The binder covered a largely acidic surface of a DUF6630 domain-containing protein from Microbacterium. Aspartates and glutamates from helices, strands and loops lined this site, with a few leucines, an isoleucine and a tyrosine among them. The binder was a 118-residue nanobody, numbered here sequentially along its chain. All structures and binding effects below came from prediction, and none was measured.

Target sequence: MKADWTRLCQLLDDDQELLEAVELAAGDPDAFLEAHGDVLKELGITTASQIDPWLAMIDALDDAGALAYLERDDAGEELADALAGLPRVVGADVELDEVSDVEDSLVTAVEVADRLLAPHGLRVVYLDEGTEDVPLVVVPLANTDEINRVAARLGRTARVYG

Starting nanobody: EVQLQASGGGLVQPGGSLRLSCAASGITIRRFIMSWYRQAPGKQREVVATIYRTGRTKYQDSVEGRFTISRDMAKNTVYLQMNSLKPEDTAVYFCNAAHRRYPNLNYWGQGTQVTVSS

Here is the predicted structure of the unmutated complex.
Amino acid sequence: MKADWTRLCQLLDDDQELLEAVELAAGDPDAFLEAHGDVLKELGITTASQIDPWLAMIDALDDAGALAYLERDDAGEELADALAGLPRVVGADVELDEVSDVEDSLVTAVEVADRLLAPHGLRVVYLDEGTEDVPLVVVPLANTDEINRVAARLGRTARVYG
Amino acid sequence: EVQLQASGGGLVQPGGSLRLSCAASGITIRRFIMSWYRQAPGKQREVVATIYRTGRTKYQDSVEGRFTISRDMAKNTVYLQMNSLKPEDTAVYFCNAAHRRYPNLNYWGQGTQVTVSS
């Protein structure tokens, strides 16, 4: 549903460029293809039927610097480095040293990060793209349950990583 | 058109060093997992070093501690610094760009010869 894409973007980043990209991908994939053709051609995406608003959303978040794009084999050092540059984390001035000390798993590192972020009203959310990659976004803690429900209505998974 | 231009190979004595470069065009290396592979005559191509999107690196056991993979996003180039070279490192070295979301995006350079002769 187009309204659900709009709401999801608002809950994630409240960013006009994110919203415009995702609404275009969902509502007019031919126009999205034309507007983003150089990047999409690099990815082998040449037809409107290949446009996926979910992936467009993840890519737009990544391009804006709002996404920590990890892999399952990463751990605390990689997570801490990726989170440290995110606007919400920078703005909250959160120390992530305890995260970087986690060596055993990404799941454990995210649990530590969530504990450090919670006093600042923030939470890590996993946006499942169906690969071994782990796209993570930092969102207002209050938005977490609604993000999960809206994503589910769109047939997608946005949840606590673990 | 995607091109991976590998360079920097040559003839070197054991214990010497070489630095390989892989300049990419038609793709943005930030979006790819970048690797160096090598193939010695009569052998299968094997991965030597990988740099992941986060900057995490992984090495074949036989080269760990001697080789370093790195990248320069501004130059869209991946490097392999090879130190303490041994005759068994003799091979053609290829750079590779791969994408987990789009597995058909798997690109290879034409390779650069590294020869370590005693």

At the outset, the nanobody met the target's acidic groups with Arg30 and Arg31 in CDR1, Arg53 and Arg56 in CDR2, and Arg100 and Arg101 in CDR3. Its Tyr102 and Leu105 rested against target Leu43. Each step was made on, and compared with, the best design up to that point, called the working design.

## Step 1: Tyr52Thr

Tyr52Thr in CDR2 increased predicted affinity. The threonine lay against target Glu71, as the tyrosine had. Binder Arg53 gained hydrogen bonds to the backbone of target Tyr69 and Leu70, and binder Arg31 gained a salt bridge to target Asp59. The smaller side chain may have let the loop settle closer to the target's strand. Thr52 entered the working design.

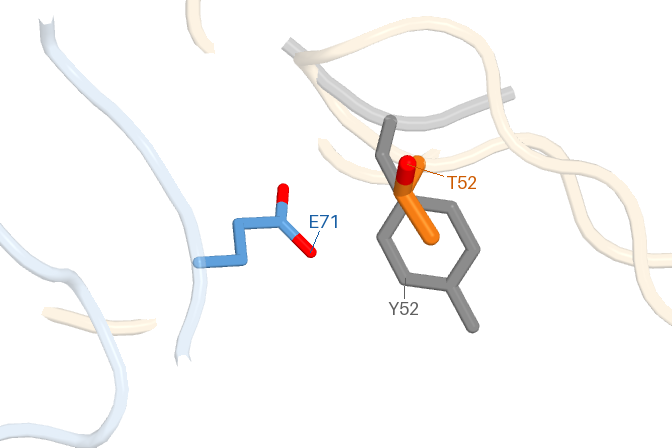
Tyr52Thr beside target Glu71, with the old side chain in gray, the new one in orange and target residues in blue. These views use one predicted model apiece and draw its polar contacts as dashes; a bond that most other predictions lack is treated as absent in the text.

## Step 2: Arg53Tyr and Leu105Asp

Together, Arg53Tyr in CDR2 and Leu105Asp in CDR3 were predicted to weaken binding. Tyr53 still touched target Tyr69 and Glu71, but lacked the arginine's backbone hydrogen bonds and its salt bridges to Glu71 and Asp133. Asp105 only grazed target Leu43, a nonpolar neighbor poorly suited to a carboxylate. Binder Arg56 and Arg100 also lost their pairing with Glu71, despite new contacts elsewhere. Either mutation could have contributed, and neither was kept.

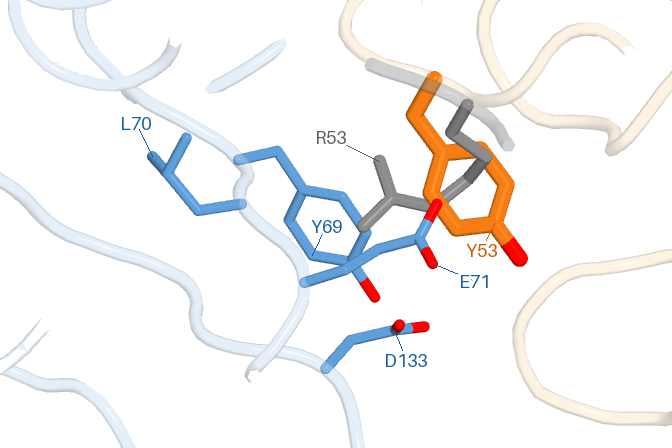
Arg53Tyr with target Tyr69, Leu70, Glu71 and Asp133.

## Step 3: Arg30Tyr and Asn104Arg

Arg30Tyr in CDR1 with Asn104Arg in CDR3 was strongly disfavored by the calculation. Arg30 had formed a salt bridge with target Asp62, while Asn104 had only brushed target Gly44. The variant could not be placed reliably on the target. Losing the charge pair was a plausible cause, though not separable from the added bulk at 104. Both mutations were dropped.

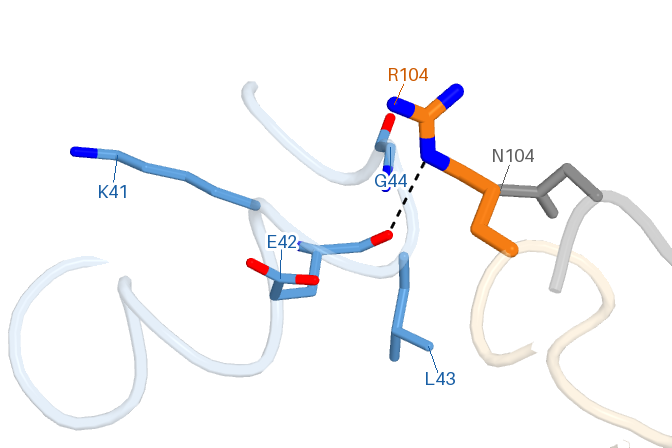
Asn104Arg near target Lys41, Glu42, Leu43 and Gly44.

## Step 4: Arg53Tyr

Arg53Tyr alone sharply decreased predicted affinity. No dependable binding arrangement emerged, suggesting that a neutral ring could not replace an arginine reaching both backbone and acidic side chains on the target. The contacts did not explain why this fared worse than the pair in step 2. Arg53 stayed.

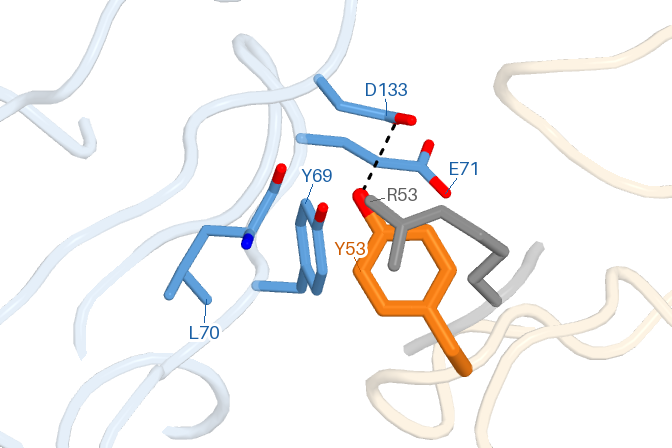
Arg53Tyr as a single mutation, among target Tyr69, Leu70, Glu71 and Asp133.

## Step 5: Arg100Ser

Arg100Ser in CDR3 was expected to help binding. The arginine had made salt bridges with target Glu71 and Asp133 and lain against Thr131 and Glu132, whereas the serine simply hydrogen-bonded to Asp133. Binder Arg53 already paired with the same acids, so removing a long, positive neighbor may have eased crowding. Ser100 was carried forward.

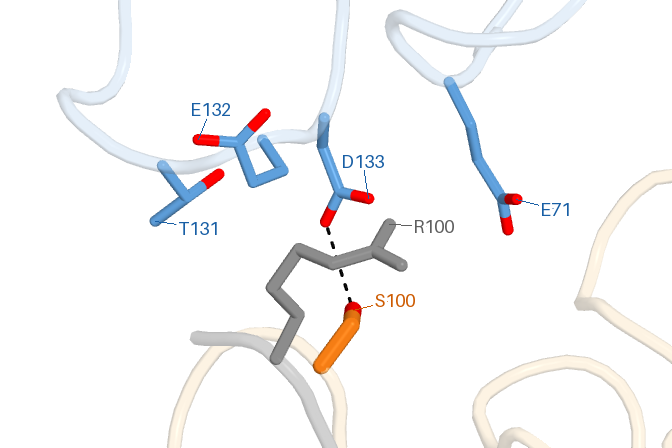
Arg100Ser with target Glu71, Thr131, Glu132 and Asp133.

## Step 6: Arg31Lys and Thr54Ser

The calculation favored Arg31Lys in CDR1 combined with Thr54Ser in CDR2. Lys31 paired with target Asp63, where the arginine had paired with Asp59. Ser54 kept the threonine's hydrogen bond to target Asp74 and its contact with Glu78, while packing less extensively. Binder Arg53 gave up its hydrogen bonds along the target's strand and formed a salt bridge to Asp62. The loops appeared to have shifted, but this step could not assign the gain to either mutation. Both joined the working design.

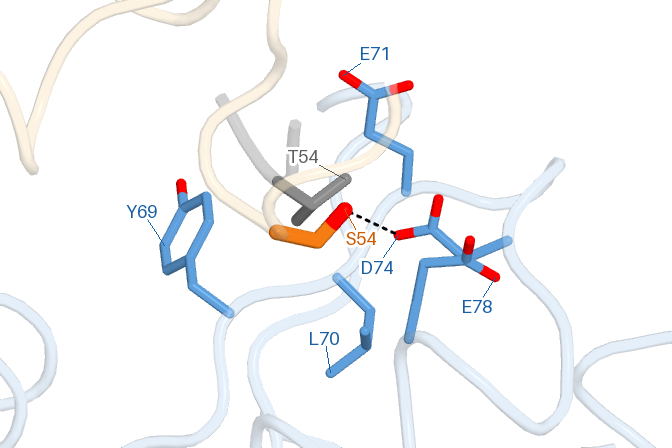
Thr54Ser near target Tyr69, Leu70, Glu71, Asp74 and Glu78.

## Step 7: Arg101Lys

Arg101Lys in CDR3 was predicted to weaken binding greatly. The arginine had bridged target Asp59 and Glu129 while lying against Leu55 and Thr131, and with lysine the complex became uncertain. Positive charge alone seemed insufficient, perhaps because the arginine's longer reach and broad guanidinium group were needed to span these acids. Arg101 was retained.

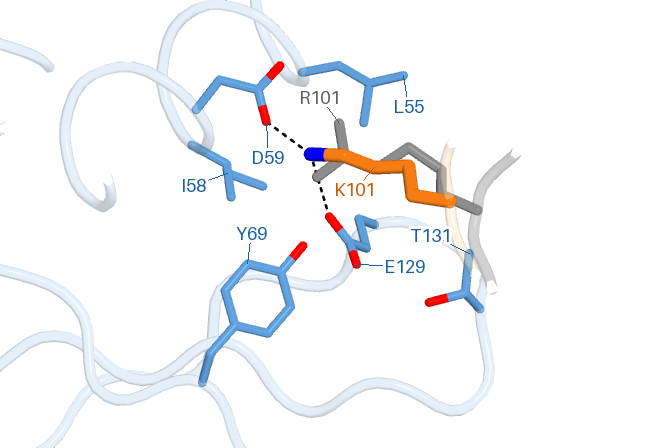
Arg101Lys among target Leu55, Ile58, Asp59, Tyr69, Glu129 and Thr131.

## Step 8: Tyr102Phe

With Tyr102Phe in CDR3, predicted affinity fell steeply. The tyrosine had touched target Leu43 and Ile45, while phenylalanine touched only Leu43, and binder Arg53 gained a hydrogen bond to target Tyr69. These modest changes did not account for so large a cost from removing a hydroxyl. The working design kept Tyr102.

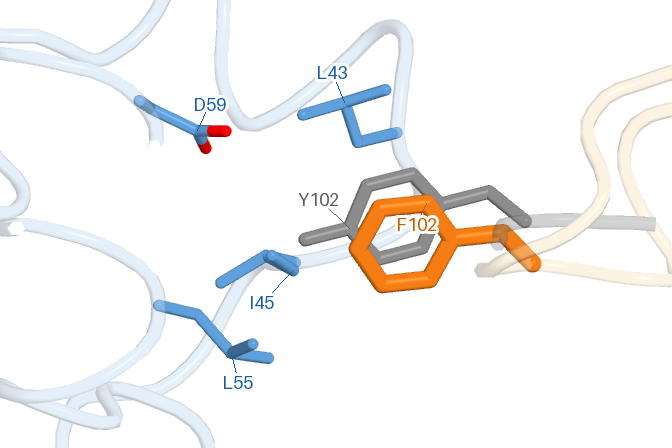
Tyr102Phe with target Leu43, Ile45, Leu55 and Asp59.

## Step 9: Ser54Thr

Ser54Thr in CDR2 was expected to hurt binding badly. Serine had hydrogen-bonded to target Asp74 and touched Glu78, but the threonine variant had no trustworthy placement. Earlier designs had accommodated Thr54 alongside Arg31, so the extra methyl group may have been a problem specifically in the arrangement adopted with Lys31. The result also argued against Lys31 alone explaining step 6. Ser54 remained.

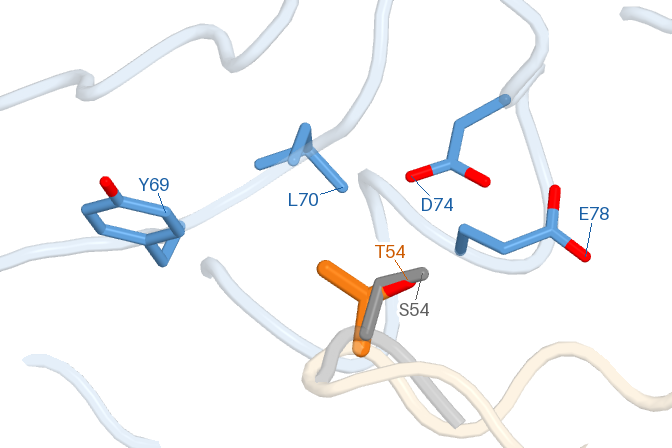
Ser54Thr, laid onto the earlier design's pose, near target Tyr69, Leu70, Asp74 and Glu78.

## Step 10: Arg56Asp

Arg56Asp in CDR2 caused a large decrease in predicted affinity. Arg56 had formed salt bridges with target Glu71 and Asp74 and rested on Asp73 and Glu78. The aspartate instead put negative charge close to Asp74 and Glu78, probably turning attraction into repulsion. New contacts from binder Lys58 to target Asp73 and binder Leu105 to target Glu42 did not compensate, and the mutation was discarded.

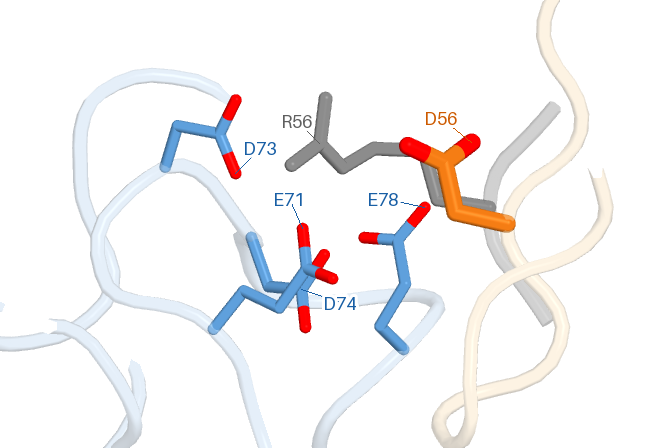
Arg56Asp among target Glu71, Asp73, Asp74 and Glu78.

## Step 11: Arg101Thr

The calculation strongly disfavored Arg101Thr and gave no reliable complex. Short and neutral, threonine presumably could neither link target Asp59 and Glu129 nor cover Leu55 as the arginine had. The working design was unchanged.

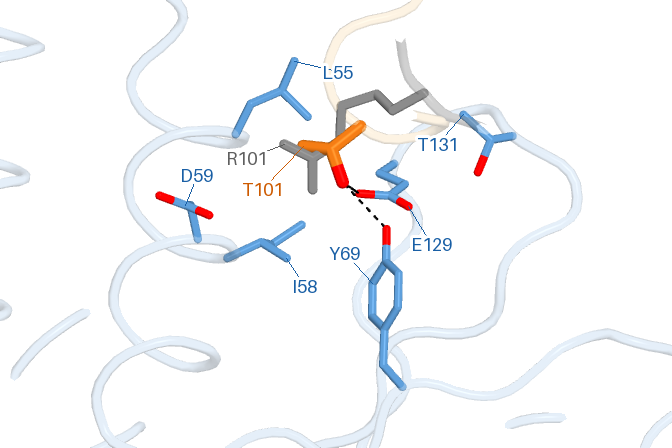
Arg101Thr with target Leu55, Ile58, Asp59, Tyr69, Glu129 and Thr131.

## Step 12: Arg101Tyr and Tyr107Lys

Arg101Tyr and Tyr107Lys, both in CDR3, were predicted to weaken binding severely. The nanobody's position on the target became uncertain. Tyr107 had made only glancing contact with target Glu42, so losing the salt bridges of Arg101 seemed the likelier cause, although the effects were not separated. Neither mutation was adopted.

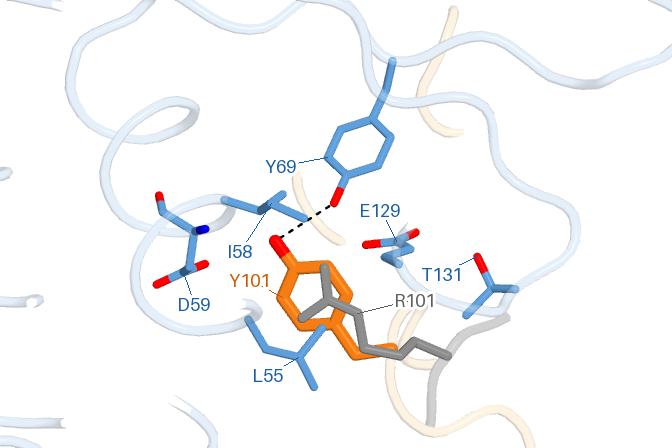
Arg101Tyr near target Leu55, Ile58, Asp59, Tyr69, Glu129 and Thr131.

## Step 13: Arg101Lys and Leu105Phe

Predicted affinity dropped sharply when Arg101Lys was paired with Leu105Phe. A larger nonpolar side chain at 105, where leucine had met target Leu43, did not restore a well-defined complex. Lys101 alone had already behaved this way, so little could be learned about Phe105. The pair was set aside.

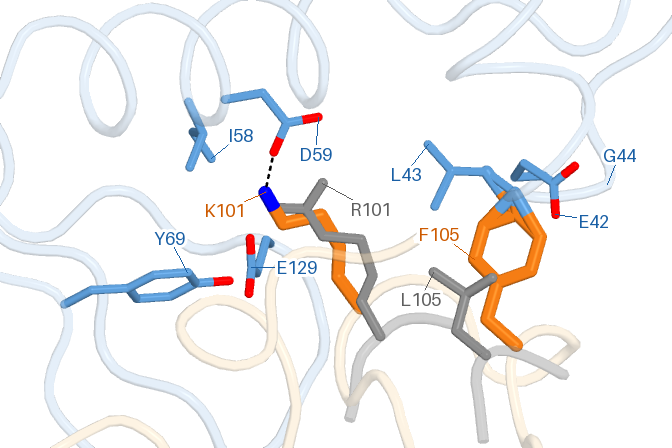
Arg101Lys and Leu105Phe with target Glu42, Leu43, Gly44, Ile58, Asp59, Tyr69 and Glu129.

## Step 14: Arg101Trp

Arg101Trp was expected to hurt binding greatly. Tryptophan offered ample nonpolar surface for target Leu55 but no charge for Asp59 or Glu129, and no credible arrangement resulted. Taken with the other replacements, this suggested that the site needed arginine's charge and shape together. Arg101 stayed in place.

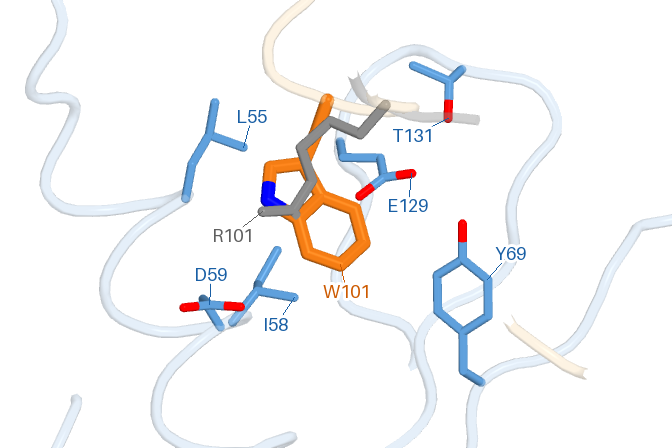
Arg101Trp among target Leu55, Ile58, Asp59, Tyr69, Glu129 and Thr131.

## Step 15: Leu105Tyr

Leu105Tyr in CDR3 left predicted affinity about the same. The tyrosine preserved the contact with target Leu43 and extended to Gly44. The position apparently had room for a ring but gained little from one, so the working design kept Leu105.

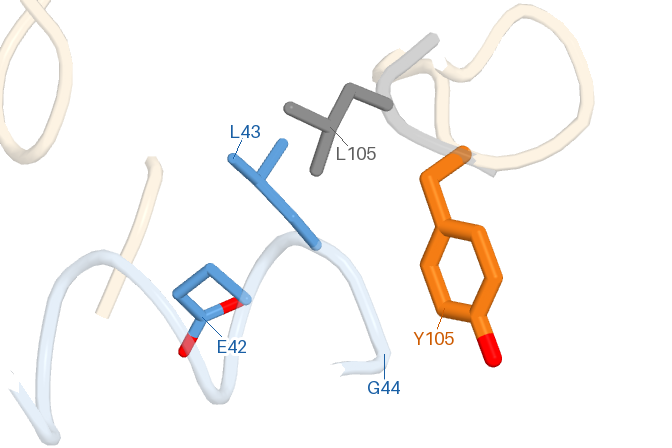
Leu105Tyr beside target Glu42, Leu43 and Gly44.

## Step 16: Phe32Trp

Phe32Trp in CDR1 was predicted to strengthen binding. Phenylalanine had made no consistent contact with the target, whereas the larger indole reached Leu43, plausibly burying more of that nonpolar side chain. Binder Tyr102 lost its contact with target Ile45, so that loss alone was unlikely to explain step 8. Trp32 was kept.

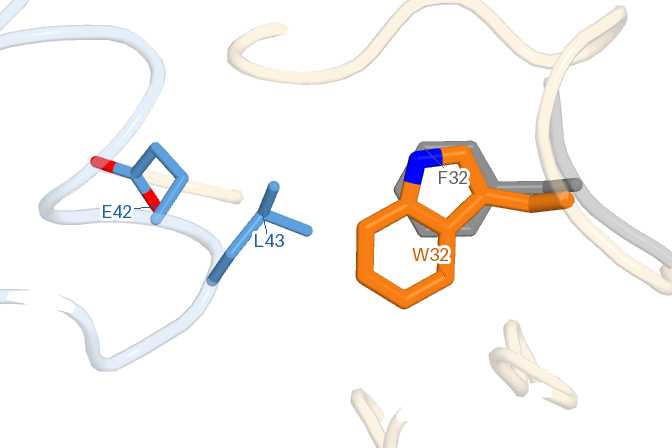
Phe32Trp next to target Glu42 and Leu43.

## The resulting design

The best design carried Arg31Lys, Phe32Trp, Tyr52Thr, Thr54Ser and Arg100Ser. The calculation favored it over the starting nanobody by a wide margin and modelled its interface with confidence.

Final nanobody: EVQLQASGGGLVQPGGSLRLSCAASGITIRKWIMSWYRQAPGKQREVVATITRSGRTKYQDSVEGRFTISRDMAKNTVYLQMNSLKPEDTAVYFCNAAHSRYPNLNYWGQGTQVTVSS

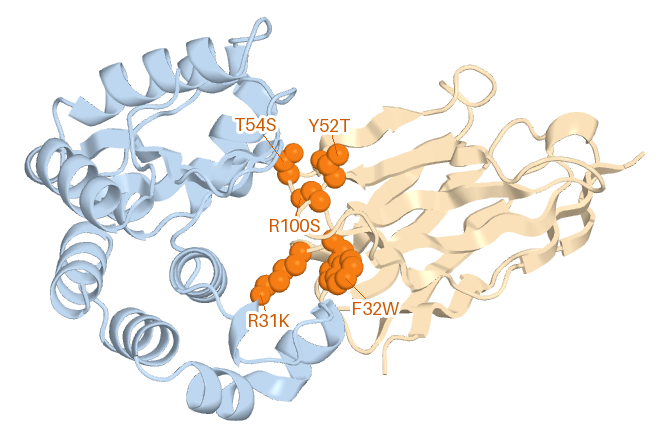
The whole final complex, with the target in pale blue, the binder in pale orange and side chains that differ from the start as orange spheres.

## What this target wants

The predictions favored positive side chains matched to particular acids. Binder Arg101 spanned target Asp59 and Glu129, and no replacement tried was tolerated. Arg56 engaged target Glu71 and Asp74, while Arg53 paired with Asp62 and lay against Tyr69. Binder Arg30, Lys31 and Lys58 added salt bridges to target Asp62, Asp63 and Glu71, respectively, though their separate contributions were not established.

Between these charges, the calculation preferred small hydroxyl-bearing residues: binder Thr52 against target Glu71, Ser54 at Asp74 when Lys31 was present, and Ser100 at Asp133. Around target Leu43 it favored nonpolar cover from binder Trp32, Tyr102 and either leucine or tyrosine at 105.

The predictions argued against negative charge at binder position 56, tyrosine at 53, and even the conservative swaps Arg101Lys and Tyr102Phe. They also cautioned against treating more arginine as always better on an acidic surface, since serine was preferred at position 100.